Editing a nanobody against a FAS1 domain-containing protein

The starting design was a nanobody that sat against a largely helical face of a FAS1 domain-containing protein from Scenedesmaceae, using all three CDRs and part of its framework. The structures and binding outcomes described here were computed, and none was measured.

Target sequence: MIMDAVAKDAATKAMLRLPLNVTAFVPTDTAFAKAAAKFGLGNDTSKLMANTCLLNALLKYHIMSPGMTQAKLATITSKNSMLVVSSTVNGATKTTAKVLKFKVEGNNIRVQGGATSATLGKIRNVVAGKGILHNVDHVLLPSANLTTLAQMTGCKVTL

Starting nanobody: QVQLVESGGGLVQAGGSLRLSCAASGRTLDNYVVGWFRQAPGKERDIVAAINLLLDSTYYADSVKGRFTISRDNAKNTVYLQMNSLKPEDTAVYYCNAQQITFGPKGRENSWGQGTQVTVSS

The predicted pose of the binder on its target:
């Protein structure tokens, strides 16, 4: 289920209304299990969830600004995600946002990451404060394998 | 599970300042939303300020804008609320709350501290 649309707790409701003007792509549990399998972890997502550095990088890759409905996503071809990676060029630090691409497919949107793409799930256009949430059927990955993802993000591979 | 301990409350004269701390243990807060709430006697617990530690965004209730500042120290795994120009109506028990940002519904789980009393005398 998309995060907290049905929250009953007053504190949770108040914090969900914070003015984060973002779009978040929320993988289904099945999508997350597929990603764990792709990384050689079987259907067990626990090792991936325990690596907070990698998890935070993936969380940022699924978030972009501003909040965009499906209809608005249909009007763009690309957008920077919140995942920013650093590199050194000629002794100077350079930061690069990892990009998500968008393609209209029938009555749906294909969200294309560097190594995977996903289609919006049935639960979409969910308003949370100023933000918009969409389920997606695959985890968006900027890289095809876990080692490259760790190197890209600067995280330690301890899986 | 993250455990939260508030500190820094006390008695202060109107116009004074206090800094509250919300120290976390058990897990790092780097993918949490942390909020400060306050509850005066006979009133509901209201949000005061919040910080999204993954995305580095902040929120302030209108009643505290310009007087209160929320901030973080990642090395100490601690979130602060700097309270300036305090008024008697700021008197309350202050609580911090931490909610983990995650892909699934487990982000609905949250943790509360025990609270710290702030009393502003005229």
């Amino acid at each position: 289920m998309i995060m907290d649309a049905v929250a009953k707790d007053a504190a949770t409701k108040a914090m969900l209304r914070l003015p984060l003007n973002v779009t978040a792509f929320v993988p289904t549990d099945t999508a997350f299990a597929k990603a764990a399998a792709k990384f050689g972890l079987g259907n067990d997502t626990s090792k991936l969830m325990a690596n907070t550095c990698l998890l935070n990088a993936l969380l940022k890759y699924h978030i972009m600004s501003p909040g965009m409905t499906q209809a608005k996503l249909a009007t763009i071809t690309s957008k920077n995600s919140m995942l920013v990676v650093s590199s050194t060029v000629n002794g100077a630090t350079k930061t690069t946002a990892k990009v998500l691409k968008f393609k209209v497919e029938g009555n749906n949107i294909r969200v294309q990451g560097g190594a995977t793409s996903a289609t919006l799930g049935k639960i979409r256009n969910v308003v949370a404060g100023k933000g918009i949430l969409h389920n997606v059927d695959h985890v968006l990955l900027p890289s095809a394998n876990l080692t490259t993802l760790a190197q890209m993000t600067g995280c330690k591979v301890t899986l | 599970q993250v455990q939260l301990v508030e500190s820094g409350g006390g008695l202060v004269q109107a116009g004074g300042s206090l800094r509250l701390s919300c120290a976390a243990s058990g897990r790092t807060l780097d993918n949490y939303v942390v909020g400060w709430f306050r509850q005066a006697p006979g009133k509901e617990r209201d949000i005061v300020a919040a910080i999204n530690l993954l995305l580095d965004s902040t929120y302030y209730a209108d009643s505290v804008k310009g007087r209160f500042t929320i901030s973080r120290d990642n090395a100490k795994n601690t979130v602060y609320l700097q309270m300036n120009s305090l008024k008697p109506e700021d008197t309350a028990v202050y609580y911090c709350n931490a909610q983990q940002i995650t892909f699934g519904p487990k982000g609905r789980e949250n943790s509360w501290g025990q609270g710290t009393q702030v009393t502003v005398s005229s």

Numbering is sequential along each chain rather than by an antibody scheme. CDR1 hydrogen-bonded to target Asn56, CDR2 laid two leucines against a patch including target Leu59 and Ile63, and CDR3 set Phe103 in a mostly hydrophobic pocket. Each candidate was made from and compared with the reference, meaning the best design so far.

The first candidate changed Glu109 to Tyr in CDR3, and predicted binding stayed about level. Neither side chain made steady contact with the target, which probably explains the tolerance. Binder Asn110 lost its hydrogen bond to target Thr12, and the starting design remained the reference.

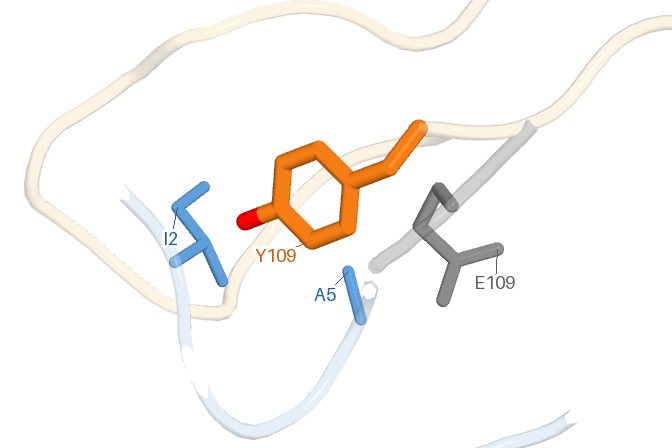
Glu109 to Tyr with target Ile2 and Ala5, showing the old side chain in gray, the new one in orange and target residues in blue. Throughout, dashed lines are the polar contacts of just the one model drawn; the text counts only contacts that most of the models share.

Asn31 to Thr in CDR1, together with Asn97 to Tyr in CDR3, gave a predicted loss. Threonine kept the hydrogen bond to target Asn56, and tyrosine reached target Ala11 as well as Met15. However, binder Phe37 traded target Met15 for Ala14, and binder Leu54 and Phe103 lost target Asn56 and Leu55, respectively. The bulky tyrosine may have disturbed the fit, but neither edit was tried alone.

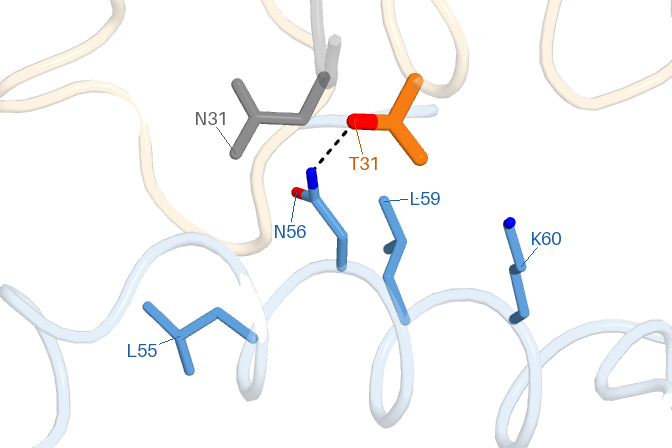
Asn31 to Thr, with target Leu55, Asn56, Leu59 and Lys60.

Changing Tyr59 to Gly in CDR2 made little predicted difference, so the edit was not kept. The ring had rested on target Leu18 and Pro19, which glycine only grazed. New contacts elsewhere, including a salt bridge from binder Asp46 to target Arg17, may have compensated.

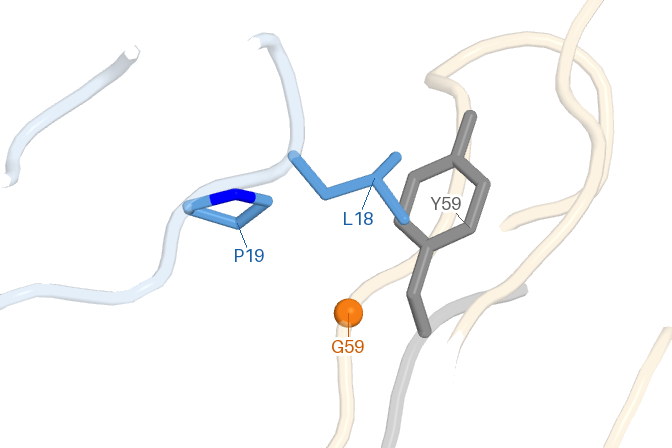
Tyr59 to Gly, with target Leu18 and Pro19.

Two CDR2 edits, Leu54 to Met and Tyr59 to Phe, brought a large predicted loss. Leucine had fitted against target Asn56, Leu59 and Lys60, and tyrosine against target Leu18 and Pro19. Both swaps look conservative, yet the candidate could not be placed reliably on the target, leaving no new contacts to interpret.

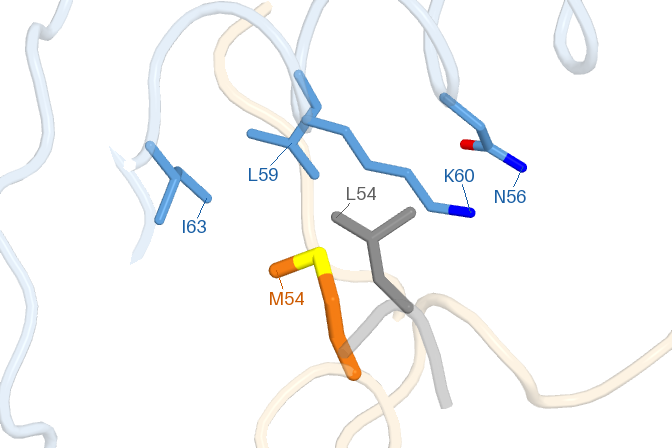
Leu54 to Met, with target Asn56, Leu59, Lys60 and Ile63.

In CDR3, Phe103 to Ile produced a predicted loss. The phenyl ring had touched target Pro27, Phe32, Leu55, Leu58, Leu59 and His62. Of these, isoleucine kept only Pro27, Phe32 and Leu59, suggesting that a shorter, branched side chain underfilled the pocket despite being hydrophobic.

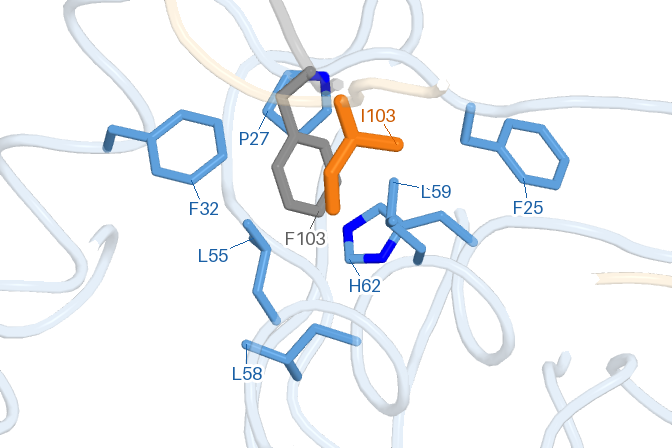
Phe103 to Ile, with target residues including Pro27, Phe32, Leu58 and His62.

With Phe103 to Tyr, the predicted loss was large. The ring's close fit in the pocket gave way to a complex with no dependable arrangement. Tyrosine adds only a hydroxyl, but that group needs room and a hydrogen-bond partner, which this pocket may not offer.

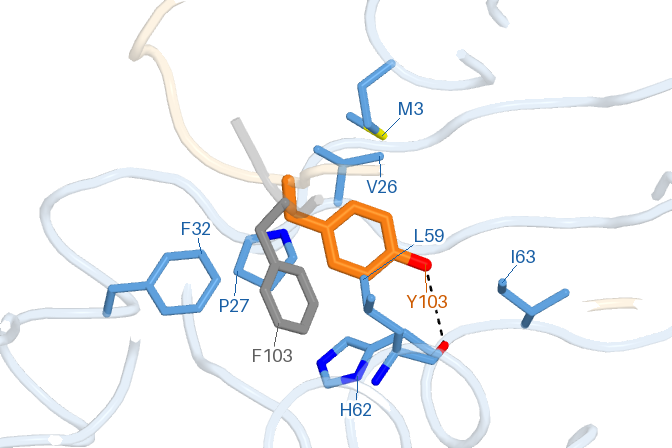
Phe103 to Tyr, with target residues including Pro27, Phe32, Leu59 and His62.

Asp30 to Asn in CDR1 came out as a predicted loss. Both residues hydrogen-bonded to target Asn56. The bond from binder Asn110 to target Thr12 disappeared, but that had also happened in candidates that held level, so the contacts do not explain this result.

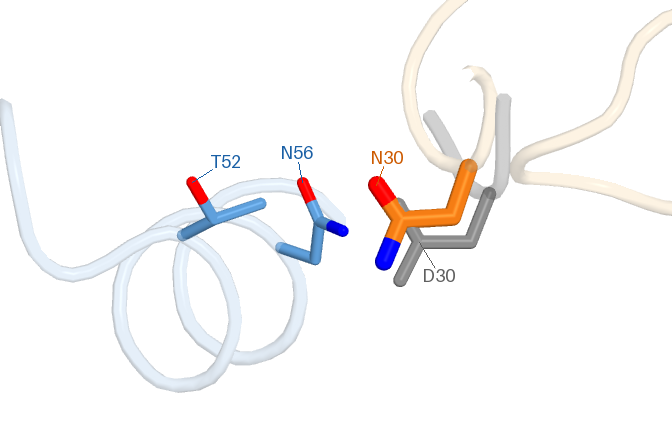
Asp30 to Asn, with target Thr52 and Asn56.

Pairing Val33 to Leu in CDR1 with Leu54 to Gln in CDR2 led to a large predicted loss. Valine had touched target Met15, while Leu54 had lain along the helix bearing target Leu59. No trustworthy binding position emerged. Extra bulk at one site or polarity at the other could have been responsible.

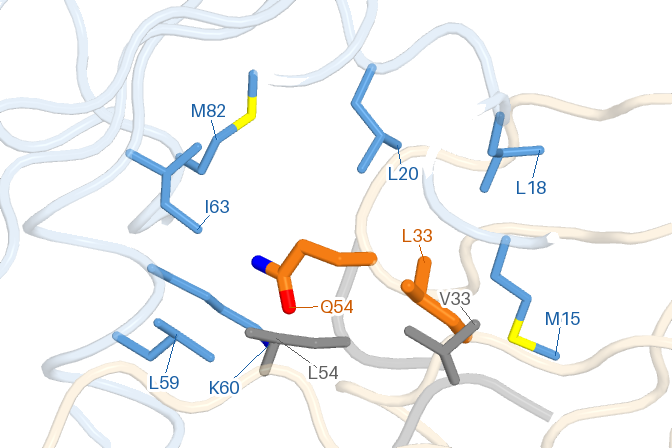
Val33 to Leu and Leu54 to Gln, with target residues including Met15, Leu18, Leu59 and Lys60.

Asp30 to Ser in CDR1 yielded a predicted gain and became the reference. Serine hydrogen-bonded to target Asn56, as aspartate had. Removing the charge seems an insufficient reason, since neutral asparagine had fared worse. Serine's smaller size may suit the spot, although the contacts showed no difference.

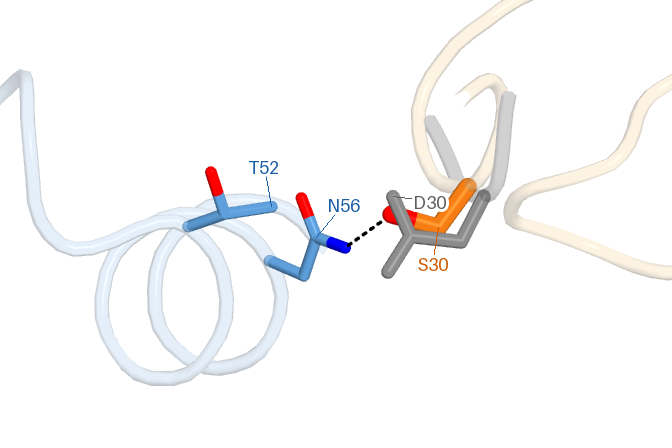
Asp30 to Ser, with target Thr52 and Asn56.

On that background, Val34 to Pro in CDR1 plus Phe103 to Tyr in CDR3 gave a large predicted loss. Valine had only brushed target Met15, whereas phenylalanine had filled the pocket, and the candidate's placement was uncertain. Proline may have strained the backbone, but the tyrosine edit had already been very costly alone.

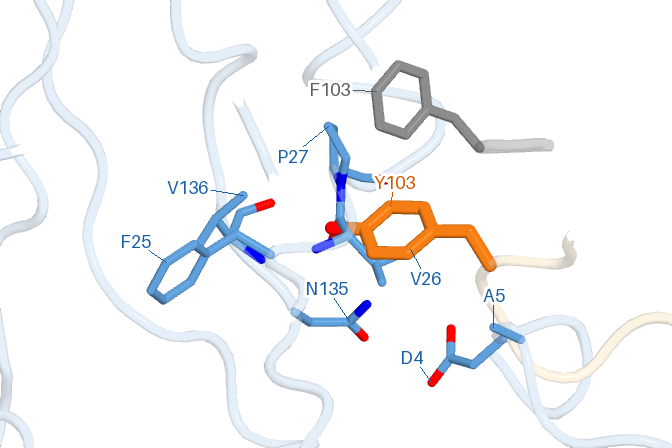
Phe103 to Tyr, overlaid on the earlier design's pose, with target residues including Phe25, Val26 and Pro27.

Arg108 to Leu in CDR3 resulted in a large predicted loss. Arginine, salt-bridged to target Asp4 in the starting design, rested on target Ala5 in this reference, and so did leucine. Binder Phe103 lost target Leu55, while binder Gln99 gained target Met15. Losing a positive charge near the target's aspartate may have mattered, but these modest contact changes hardly account for so large an effect.

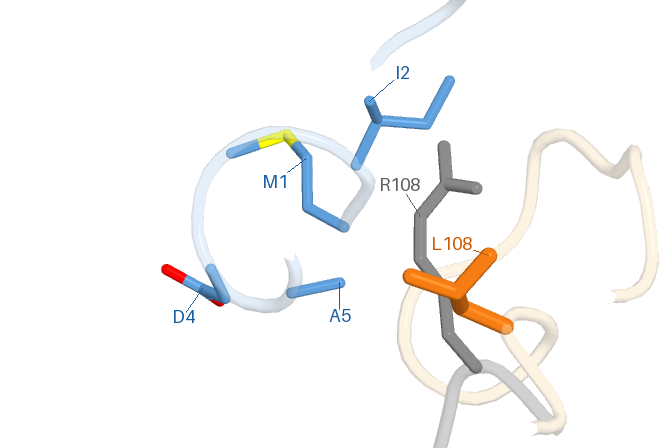
Arg108 to Leu, with target Met1, Ile2, Asp4 and Ala5.

Two CDR3 edits, Thr102 to Pro and Asn110 to Ser, brought a predicted gain, and both were carried forward. Position 102 only skimmed the target before and after, and serine gave up asparagine's hydrogen bonds to target Asp9 and Thr12. New packing appeared elsewhere, with binder Asn52, Gln99 and Ile101 meeting target Leu20, Met15 and Leu59, respectively. The loop may have settled into a better shape, though neither edit can take the credit alone.

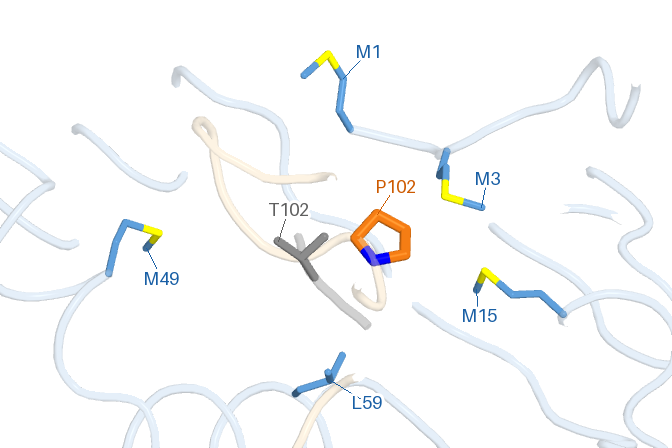
Thr102 to Pro, with target Met1, Met3, Met15, Met49 and Leu59.

Changing Ser57 to Val in CDR2 produced a predicted gain, making this candidate the reference. Serine had touched target Leu20, and valine held that contact while adding target Pro19. A small, branched hydrocarbon probably matches this nonpolar loop better than a hydroxyl does.

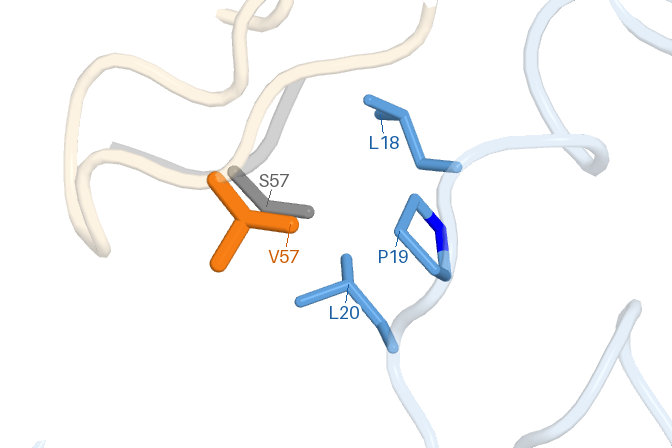
Ser57 to Val, with target Leu18, Pro19 and Leu20.

For Phe103 to Ile combined with Gly104 to Trp in CDR3, the result was a large predicted loss. Where glycine had made little contact, tryptophan took over much of the pocket, and isoleucine lay against target Leu59 and Ile63. The nanobody shifted, and its Val33, Tyr59 and Ile101 lost target Leu18, Arg17 and Leu59, respectively. Filling the pocket from the neighboring position apparently compromised the wider fit.

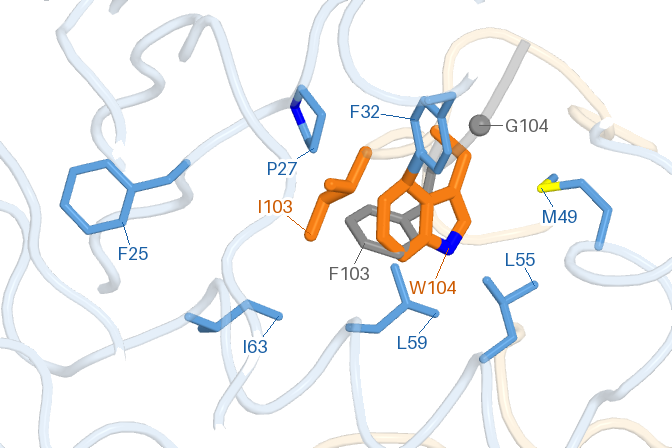
Phe103 to Ile and Gly104 to Trp, with target residues including Pro27, Phe32, Leu59 and Ile63.

Editing the binder's Leu55 to Val in CDR2 caused a large predicted loss. Leucine had spanned target Ile63 and Met82, but valine reached only the methionine. Binder Val57 also lost target Pro19, and binder Tyr59 lost target Arg17, suggesting that leucine's extra length helped seat this whole stretch.

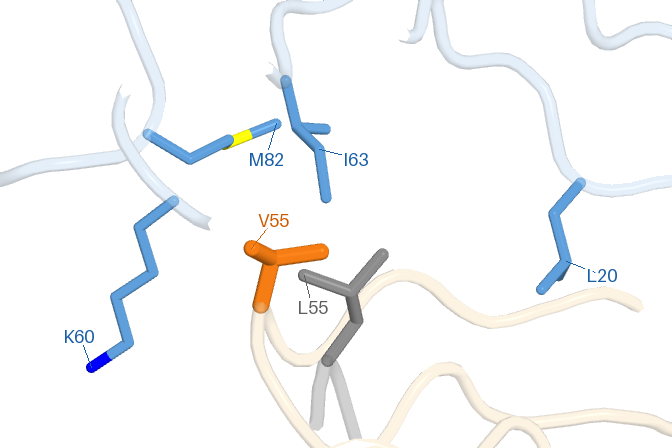
Binder Leu55 to Val, with target Leu20, Lys60, Ile63 and Met82.

Leu54 to Gln, this time alone, showed a large predicted loss. Leucine had packed against target Asn56, Leu59 and Lys60, whereas the glutamine candidate had no convincing bound orientation. A polar amide is probably a poor partner for the target's leucine and the hydrocarbon stem of its lysine.

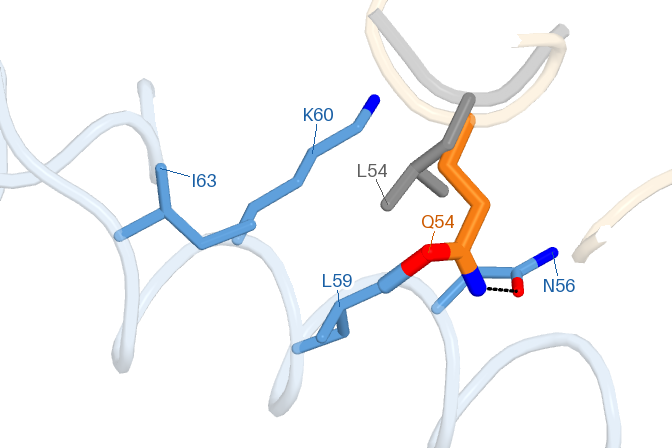
Leu54 to Gln, with target Asn56, Leu59, Lys60 and Ile63.

At the same position, Leu54 to Phe gave a large predicted loss. The ring kept target Leu59 and Lys60 but exchanged target Asn56 for Ile63. Binder Leu55 picked up target Val22, while binder Asn31 lost its hydrogen bond to target Asn56. Shape therefore seems to matter here along with hydrophobicity.

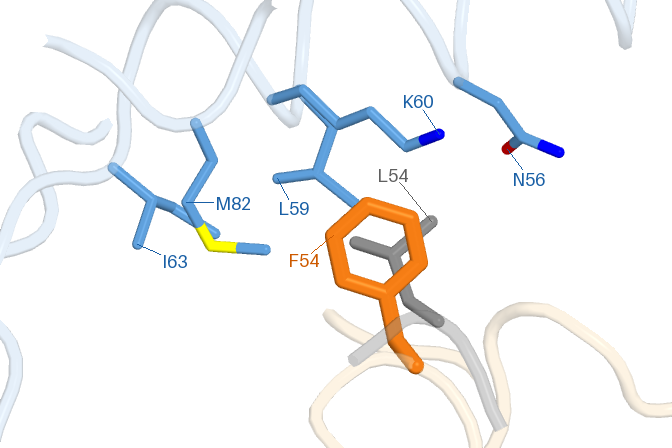
Leu54 to Phe, with target Asn56, Leu59, Lys60, Ile63 and Met82.

Val57 to Leu in CDR2 led to a large predicted loss. Despite being larger, leucine retained only target Leu20 and let go of target Pro19. Serine had missed that proline too, so valine's branching close to the backbone may be what lets it meet both residues.

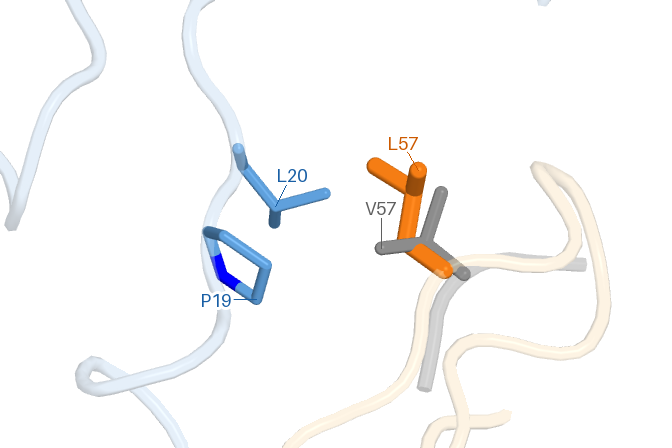
Val57 to Leu, with target Pro19 and Leu20.

The best design overall carried Asp30 to Ser, Ser57 to Val, Thr102 to Pro and Asn110 to Ser. It showed a large predicted gain over the start, with a confidently modelled interface.

Final nanobody: QVQLVESGGGLVQAGGSLRLSCAASGRTLSNYVVGWFRQAPGKERDIVAAINLLLDVTYYADSVKGRFTISRDNAKNTVYLQMNSLKPEDTAVYYCNAQQIPFGPKGRESSWGQGTQVTVSS

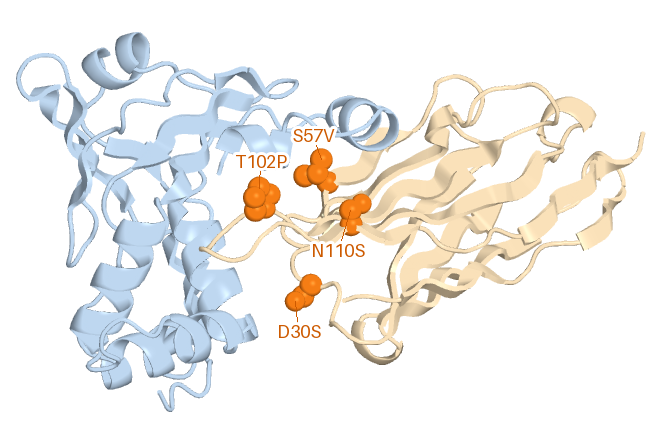
The whole final complex, with the target in pale blue, the binder in pale orange and side chains that differ from the start as orange spheres.

For this target, the predictions favor closely fitted hydrophobic side chains. On the binder, that means phenylalanine at 103 for the pocket around target Phe32, leucines at 54 and 55 for the patch around target Leu59 and Ile63, and valine at 57 for target Pro19 and Leu20. Polar support comes from binder Ser30 and Asn31 bonding to target Asn56, and from binder Gln99 bonding to target Thr12. The predictions also favor keeping binder Arg108 and taking Pro102 and Ser110 as a pair, although the reasons are less clear.

They argue against adding a hydroxyl to the binder's ring at 103 or replacing it with isoleucine, putting a polar or aromatic side chain at 54, shortening 55 or lengthening 57. At these positions, even swaps between hydrophobic residues brought predicted losses.